Scientist: The target is a DUF1851 domain-containing protein from Gammaproteobacteria, and the binder is a nanobody.

Target sequence: MKITWRELAIDISEESPDEILKEWRWLIPSGLSLRMVSALGDAFLENELGEIYWLDTGSAEISKIAASRAEFDTLRQTTNHADQWFSPMLVGDLLSSGKGLSHRECFSYKIPLTLGGSFSPENFKPTSVAVHFNTLGQIQKQVRDLPIGTKISSVKLGV

Starting nanobody: QVQLVESGGGLVQPGGSLRLSCAASGFPFRKYGMTWVRQAPGKGPEWIATIGPLVIILYADSTKGRFTISRDNAKNTLYLQMTSLKPEDTALYYCARKVGGIYDPGKYDYRGPGTQVTVSS

Computed backbone of the complex, before any changes:
């Protein structure tokens, strides 16, 4: 299957950035606005200087990845950065297995990576973008503060 | 292309310490669980420790309390800090990328060539 940017990014035109990012404020530096959401539910954010940040919802990390929109658009066309940020092979495997995305959905984790889930096709399910971001934001916040080596049996979710 | 390259092995006296490193490339390292395995001459592989993307860490009983697994996602590097080394720790140590859930220690798809640790007086 050939994978294009149509498959690797989600149309966010109907999403409220404040609603999908509200559970991530504990990690996100101030002044960032939402630019793009990947098919695997990561966010790409922009500050006032045009610098681009990658919110990795799977591993609960944020990092600056480009100095401008133009640089970001150039880098994501390269194999190395596309593989790092968008995982086209994994997205292709998911689509080939018949796990299509409906309107306003992304692939989300059955078991979050930070709770021991694997980064593999069997650990993903179609989920609304809002539910994905809100659920993972709450889970990752709780997990972040646990002592290293903690055995995790449950995580409380809010509505 | 997935690559894992270990370093930091060598000859050390009993009671000594070593820090092993595993340099990873060709995959999104921070999204994967990683594991250390050792194999002594004439024995089967022995799982040592596994670390998830964030806080989950599992240790084998044989090395618990003496060995510490850690990772630096910014450097794509996995570590094993070994202390209070004993002659029975002599083995080839290698890192591996997890493919199953973190609590299933036997599942990995790629490993490095390993680094030799020899504990001898």
């Amino acid at each position: 299957m050939k994978i294009t940017w149509r498959e690797l990014a989600i149309d966010i035109s109907e999403e409220s950035p404040d609603e999908i990012l509200k559970e991530w404020r504990w990690l996100i530096p101030s002044g960032l606005s939402l630019r793009m959401v990947s098919a695997l539910g990561d966010a790409f954010l922009e500050n006032e200087l045009g610098e681009i940040y990658w919110l990795d919802t799977g591993s609960a990390e944020i990092s600056k990845i480009a100095a401008s929109r133009a640089e970001f658009d150039t880098l994501r066309q390269t194999t190395n950065h596309a593989d790092q940020w968008f995982s086209p092979m994994l997205v292709g495997d998911l689509l080939s297995s018949g796990k299509g995305l409906s309107h306003r959905e992304c692939f989300s984790y059955k078991i979050p990576l930070t709770l021991g889930g694997s980064f593999s096709p069997e650990n993903f399910k179609p989920t609304s973008v809002a539910v994905h971001f809100n659920t993972l934001g709450q889970i990752q916040k709780q997990v972040r503060d646990l002592p290293i080596g903690t055995k995790i049996s449950s995580v409380k979710l809010g509505v | 292309q997935v690559q894992l390259v270990e370093s930091g092995g060598g000859l050390v006296q009993p009671g000594g310490s070593l820090r092993l490193s595993c340099a990873a490339s060709g995959f999104p390292f921070r999204k994967y669980g990683m594991t250390w395995v050792r194999q002594a001459p004439g024995k089967g592989p022995e799982w040592i420790a596994t670390i998830g993307p964030l806080v989950i860490i599992l240790y084998a009983d044989s090395t618990k309390g003496r060995f510490t697994i850690s990772r630096d996602n910014a450097k794509n590097t996995l570590y094993l800090q070994m202390t209070s080394l004993k002659p029975e720790d002599t083995a080839l140590y290698y890192c591996a990328r997890k493919v199953g859930g973190i609590y299933d220690p036997g599942k990995y798809d790629y490993r490095g060539p390993g680094t030799q640790v020899t504990v001898s007086s």

What is the site like?

Colleague: All structures and binding outcomes here are computed, not measured. Numbering runs sequentially along each chain, without an antibody scheme. The nanobody's CDR1 loop faces the target's acidic Asp42, Asp56 and Glu61, near Trp54 and Phe119. CDR2 meets a largely hydrophobic target surface including Leu113, Leu115, Val143 and Ile152, while CDR3 reaches target Gly116.

Scientist: Each step mutates the template, the best nanobody so far. What does Ile56→Glu in CDR2 do?

Colleague: Predicted binding is reduced. The isoleucine rests against target Leu115 and Ile152, and the mutant cannot be placed reliably. A charge probably suits those hydrophobic neighbors poorly.

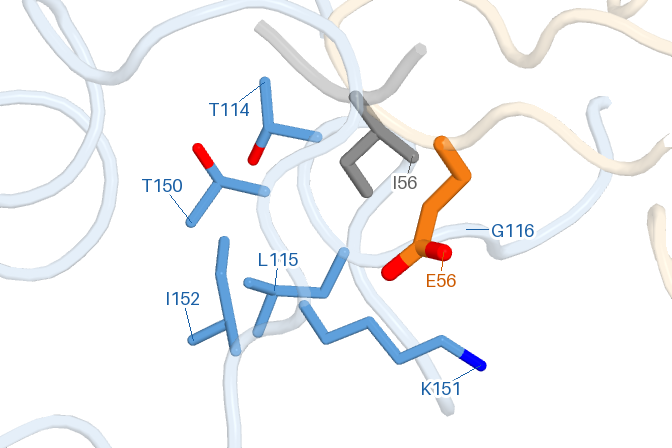
Ile56→Glu near target Leu115 and Ile152, with the old side chain gray, the new one orange and target residues blue. Throughout, dashed lines are the polar contacts of just the one model drawn; the text counts only contacts that most of the models share.

Scientist: What about Pro28→Thr in CDR1 with Ile102→Tyr in CDR3?

Colleague: The pair greatly reduces predicted binding. Pro28 only grazes target Gln84 and Phe119, while Ile102 lies against target Gly116, their backbones hydrogen-bonded. No dependable arrangement emerges for the mutant, and this step cannot separate the two mutations.

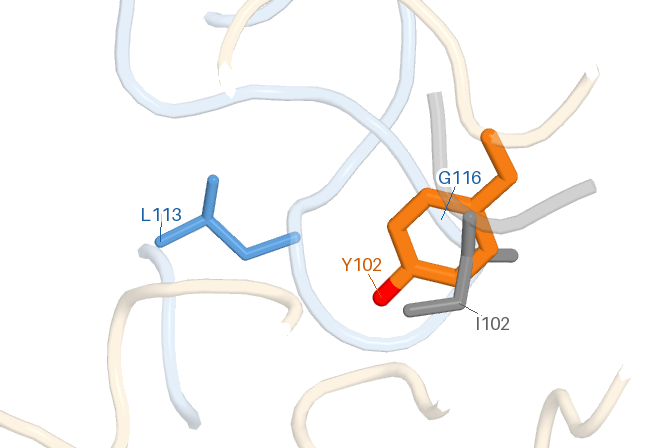
Ile102→Tyr beside target Leu113 and Gly116.

Scientist: And Ile56→Leu with Tyr103→Phe in CDR3?

Colleague: Predicted binding is sharply reduced. In the template, Ile56 meets target Leu115 and Ile152, and Tyr103 has no consistent partner. The mutant's placement is uncertain, so contacts cannot explain why such conservative changes cost so much.

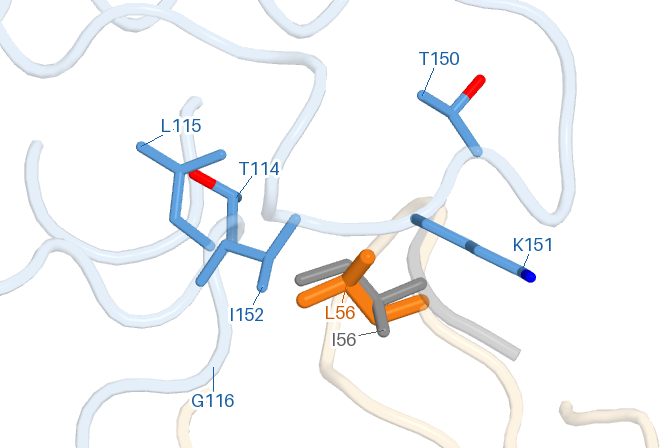
Ile56→Leu near target Leu115 and Ile152.

Scientist: How does Pro28→Leu fare?

Colleague: Predicted binding is essentially unchanged, so the template stays. Leucine sits more fully against target Gln84 than proline does, and binder Arg30 reaches target Ser59. Possibly offsetting this, binder Lys31 loses its salt bridge to target Asp42, and framework Asn73 its hydrogen bond to target Glu61.

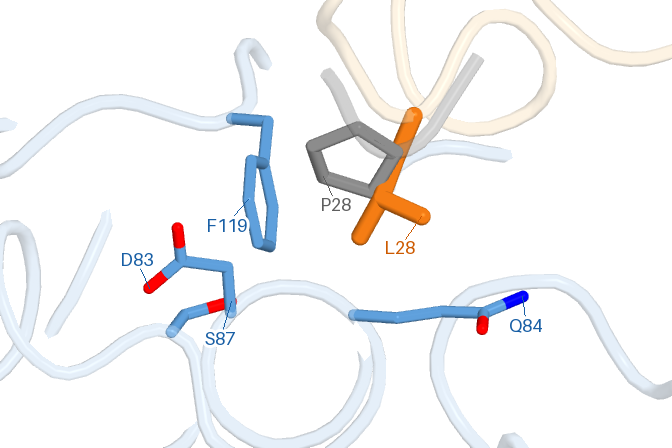
Pro28→Leu beside target Gln84 and Phe119.

Scientist: What happens with Lys31→Trp in CDR1?

Colleague: It greatly reduces predicted binding. Lysine forms salt bridges with target Asp42 and Asp56 and lies against Leu113 and Phe119. The mutant has no reliable placement, plausibly because a bulky, neutral ring cannot replace that charge pairing.

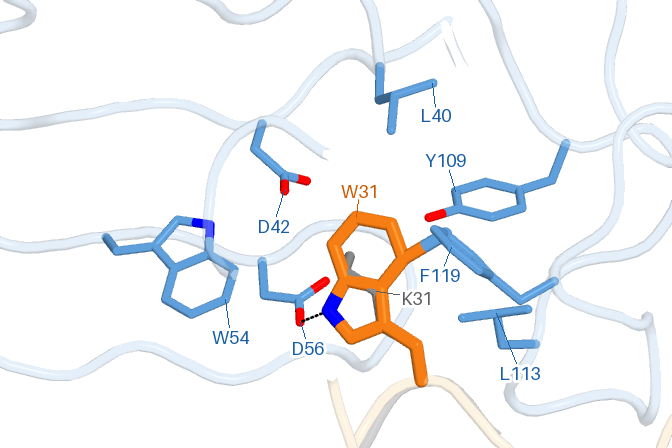
Lys31→Trp among target Asp42, Asp56, Leu113 and Phe119.

Scientist: And Val99→Gly in CDR3?

Colleague: Predicted binding is improved, and this becomes the template. Valine skims target Ser118, Ser120 and Glu122, whereas glycine skims only the serines. Elsewhere, binder Arg30 gains contact with target Ser59 and a hydrogen bond to Ser63. The benefit may be indirect, with glycine letting the loops settle differently.

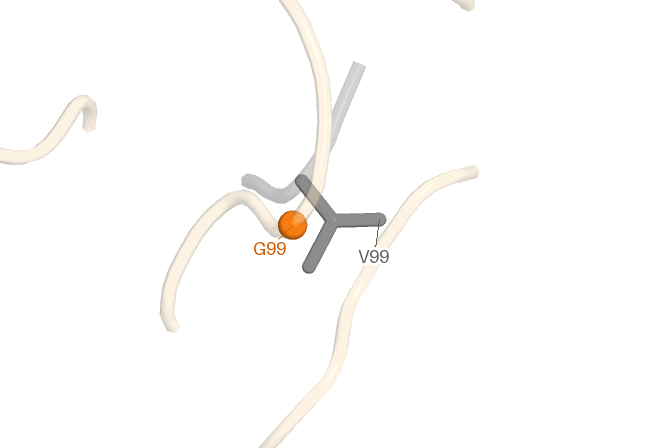
Val99→Gly, with no target residue close enough to be drawn.

Scientist: What does Ile56→Glu do on this template?

Colleague: Again, predicted binding is reduced. Glutamate keeps contact with target Ile152 but loses Leu115. Binder Val55 gains hydrophobic contacts, yet Arg30 loses its bond to target Ser63, and Lys31 its bridge to target Asp42. The disturbance seems to spread to CDR1.

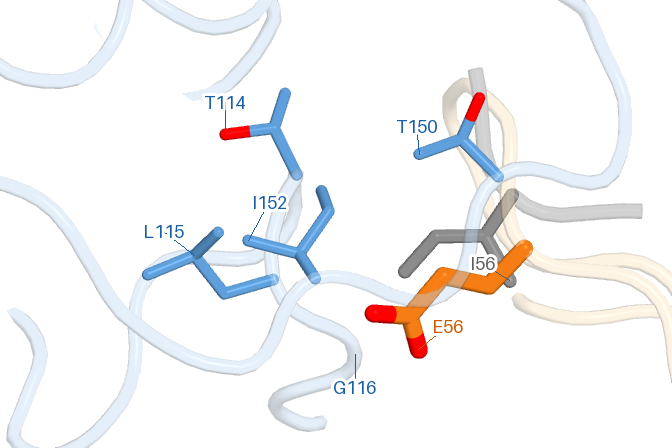
Ile56→Glu near target Thr114, Leu115 and Ile152.

Scientist: What about Arg30→Glu with Tyr32→Ile, both in CDR1?

Colleague: Predicted binding is greatly reduced. Arg30 lies across target Trp54 and Asp56 and pairs with Glu61, while Tyr32 touches target Phe119. The mutant cannot be positioned with confidence. Repulsion between acids is a reasonable guess, though losing the aromatic ring could also matter.

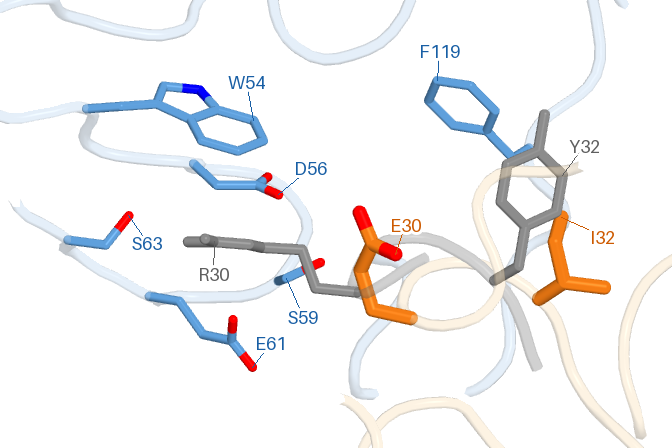
Arg30→Glu and Tyr32→Ile with target Trp54, Asp56, Glu61 and Phe119.

Scientist: And Ile102→Tyr by itself?

Colleague: That strongly reduces predicted binding. Tyrosine still touches target Gly116, reaches Ile152 and hydrogen-bonds to the Thr114 backbone. However, the backbone bond to target Gly116 disappears, and binder Ile56 leaves target Leu115. Despite further gains elsewhere, the larger ring may displace more useful contacts.

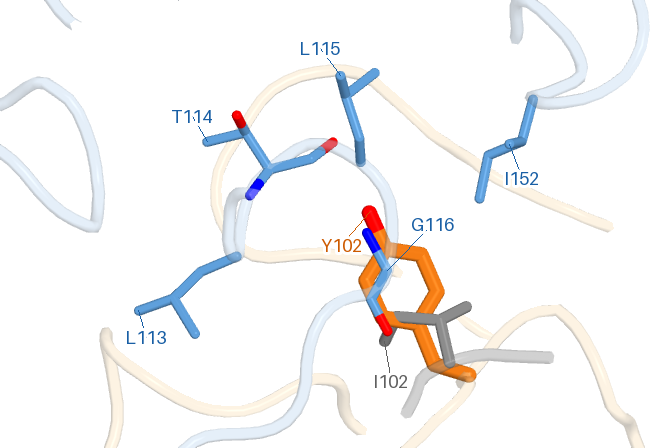
Ile102→Tyr among target Thr114, Gly116 and Ile152.

Scientist: How does Lys31→Tyr fare?

Colleague: Predicted binding is reduced. Tyrosine keeps contact with target Leu113 and Phe119 and hydrogen-bonds to Asp56, but the salt bridges vanish and binder Arg30 loses contacts too. A neutral hydroxyl appears to be only a partial substitute for the charge.

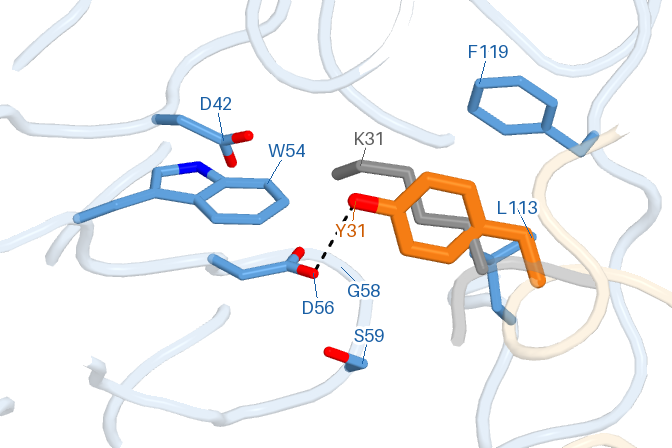
Lys31→Tyr among target Asp42, Asp56, Leu113 and Phe119.

Scientist: And Lys31→Gln?

Colleague: Here predicted binding is greatly reduced. Like lysine, glutamine lies against target Asp56, Leu113 and Phe119, but it forms no salt bridge. Filling the space is apparently not enough.

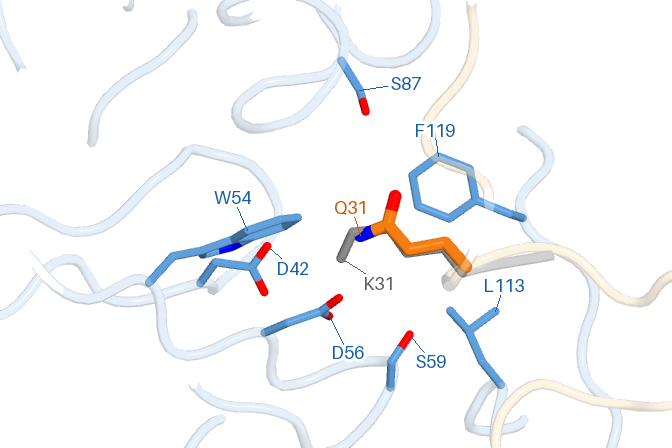
Lys31→Gln among target Asp42, Asp56, Leu113 and Phe119.

Scientist: What does Leu54→Ile in CDR2 do?

Colleague: It sharply reduces predicted binding. Leucine touches target Thr114, Val143 and Arg144. Isoleucine keeps Thr114 and picks up target Ser59, but loses the helix residues Val143 and Arg144. Branching nearer the backbone may give it the wrong shape to reach them.

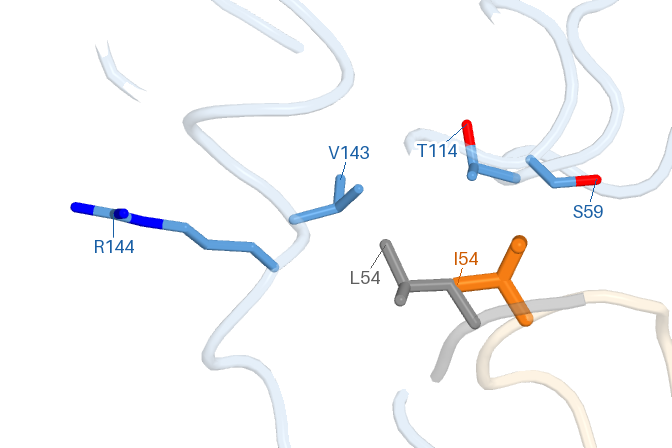
Leu54→Ile with target Ser59, Thr114, Val143 and Arg144.

Scientist: What about Gly26→Met with Pro28→Ala in CDR1?

Colleague: Together they improve predicted binding, and both enter the template. Gly26 has no lasting contact, whereas methionine rests on target Thr79 and Asn80, its backbone hydrogen-bonding to Asn80. Alanine retains proline's contact with target Gln84, which gains a hydrogen bond from binder Asn76. The wider footprint may help, but neither mutation can be credited alone.

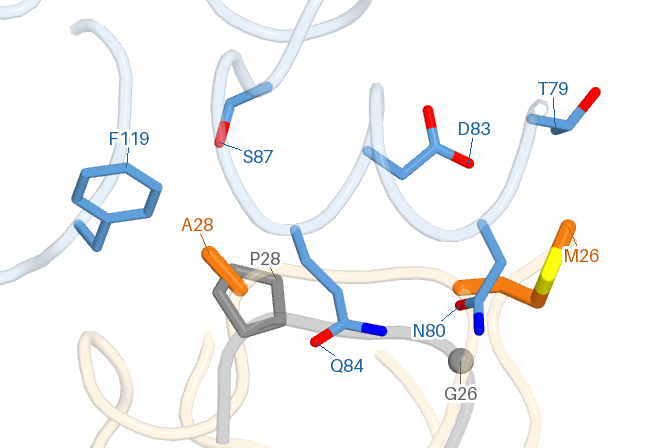
Gly26→Met and Pro28→Ala near target Thr79, Asn80 and Gln84.

Scientist: And Pro53→Asp in CDR2 with Gly101→Thr in CDR3?

Colleague: Predicted binding is greatly reduced. Proline contacts target Ser59, Leu113 and Thr114, while aspartate keeps only Thr114. Binder position 101 stays at the fringe, and Met26 loses its hold on target Asn80. A charge near the target's leucine may be unfavorable, though the threonine could contribute.

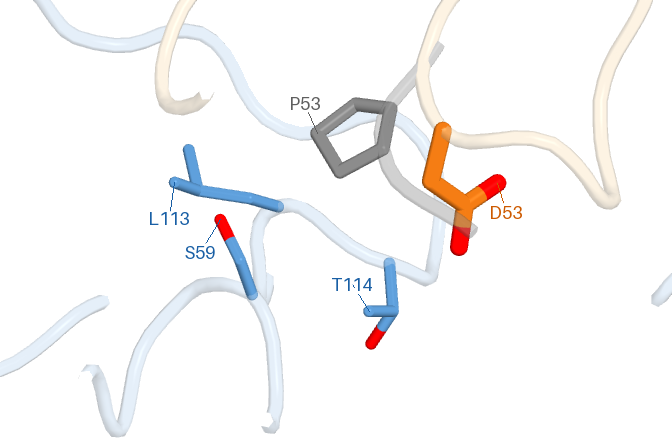
Pro53→Asp beside target Ser59, Leu113 and Thr114.

Scientist: What happens with Lys31→Thr?

Colleague: This step greatly reduces predicted binding and leaves the nanobody's placement uncertain. Short, neutral threonine presumably cannot reproduce lysine's bridges to target Asp42 and Asp56.

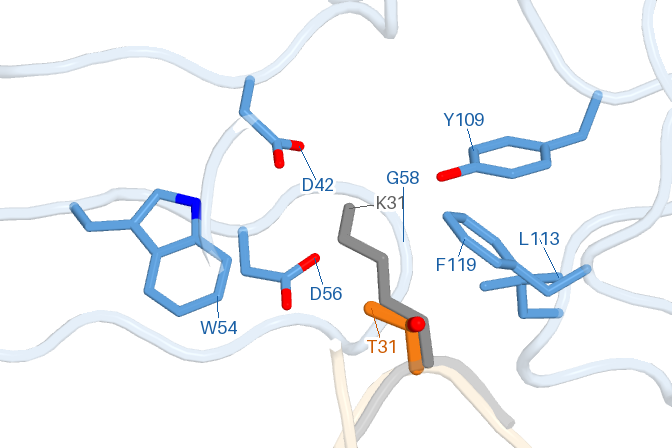
Lys31→Thr among target Asp42, Asp56, Leu113 and Phe119.

Scientist: How about Leu54→Met with Ile56→Thr?

Colleague: Predicted binding is strongly reduced. Methionine preserves leucine's partners and adds target Ala60. Threonine gives up target Leu115 and Ile152, merely brushing Thr114 and Thr150. That lost hydrophobic contact is a plausible cause, but the mutations are not tested separately.

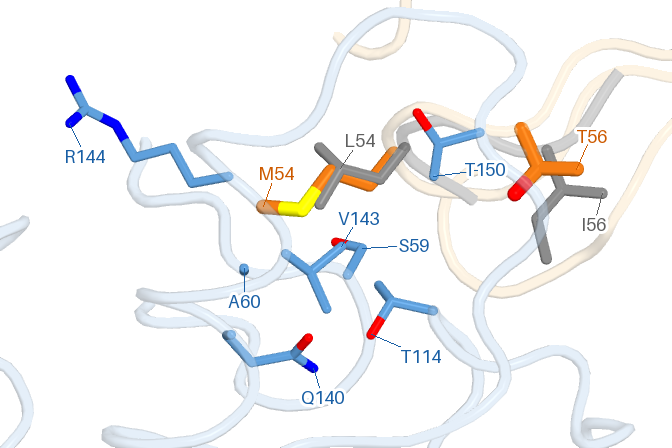
Leu54→Met and Ile56→Thr with target Ala60, Thr114, Val143, Arg144 and Thr150.

Scientist: And Gly33→Asn in CDR1?

Colleague: Predicted binding is improved, so the mutation is kept. Glycine has no stable partner, and asparagine only grazes target Gly116 and Gly117. Binder Tyr103 now settles against target Ile152, while binder Asn76 loses its bond to target Gln84. The gain may come indirectly, through the positioning of CDR3.

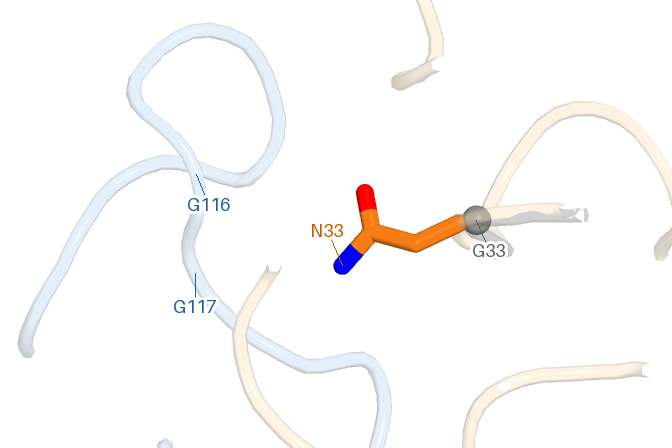
Gly33→Asn near target Gly116 and Gly117.

Scientist: Which design is best overall?

Colleague: The one carrying Gly26→Met, Pro28→Ala, Gly33→Asn and Val99→Gly. Its predicted binding is greatly improved over the start, and its interface is modelled with confidence.

Final nanobody: QVQLVESGGGLVQPGGSLRLSCAASMFAFRKYNMTWVRQAPGKGPEWIATIGPLVIILYADSTKGRFTISRDNAKNTLYLQMTSLKPEDTALYYCARKGGGIYDPGKYDYRGPGTQVTVSS

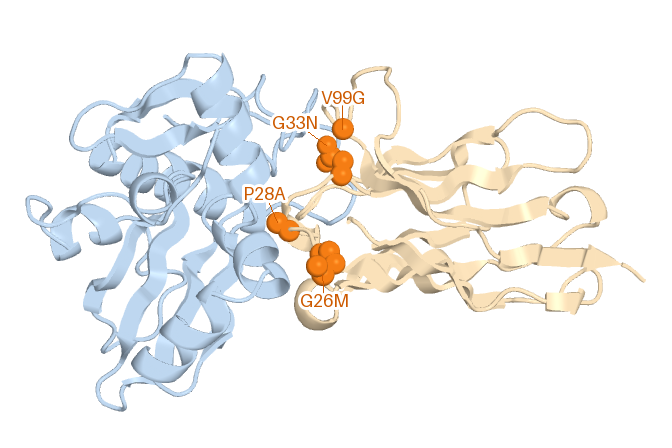
The whole final complex, with the target pale blue, the binder pale orange and side chains that differ from the start as orange spheres.

Scientist: What does this target want from a binder?

Colleague: The predictions favor positive charge against its acidic patch, with binder Lys31 bridging target Asp42 and Asp56, and binder Arg30 pairing with target Glu61. Beside them, the binder's aromatic Tyr32 covers target Phe119.

They also favor hydrophobic side chains of particular shapes: binder Pro53 against target Leu113, Leu54 reaching target Val143, Ile56 against target Leu115 and Ile152, and Ile102 at target Gly116. Backbone hydrogen bonds tie binder Val55 and Ile102 to target Gly149 and Gly116, respectively. Around this core, the favored binder residues are Met26 together with Ala28, plus Asn33 and Gly99, all at positions that begin with little or no contact.

In the binder, the predictions argue against neutral replacements for Lys31, an acid at 56, isoleucine at 54 and tyrosine at 102. Acids at 30 and 53 also look unfavorable, though that evidence comes only from paired mutations.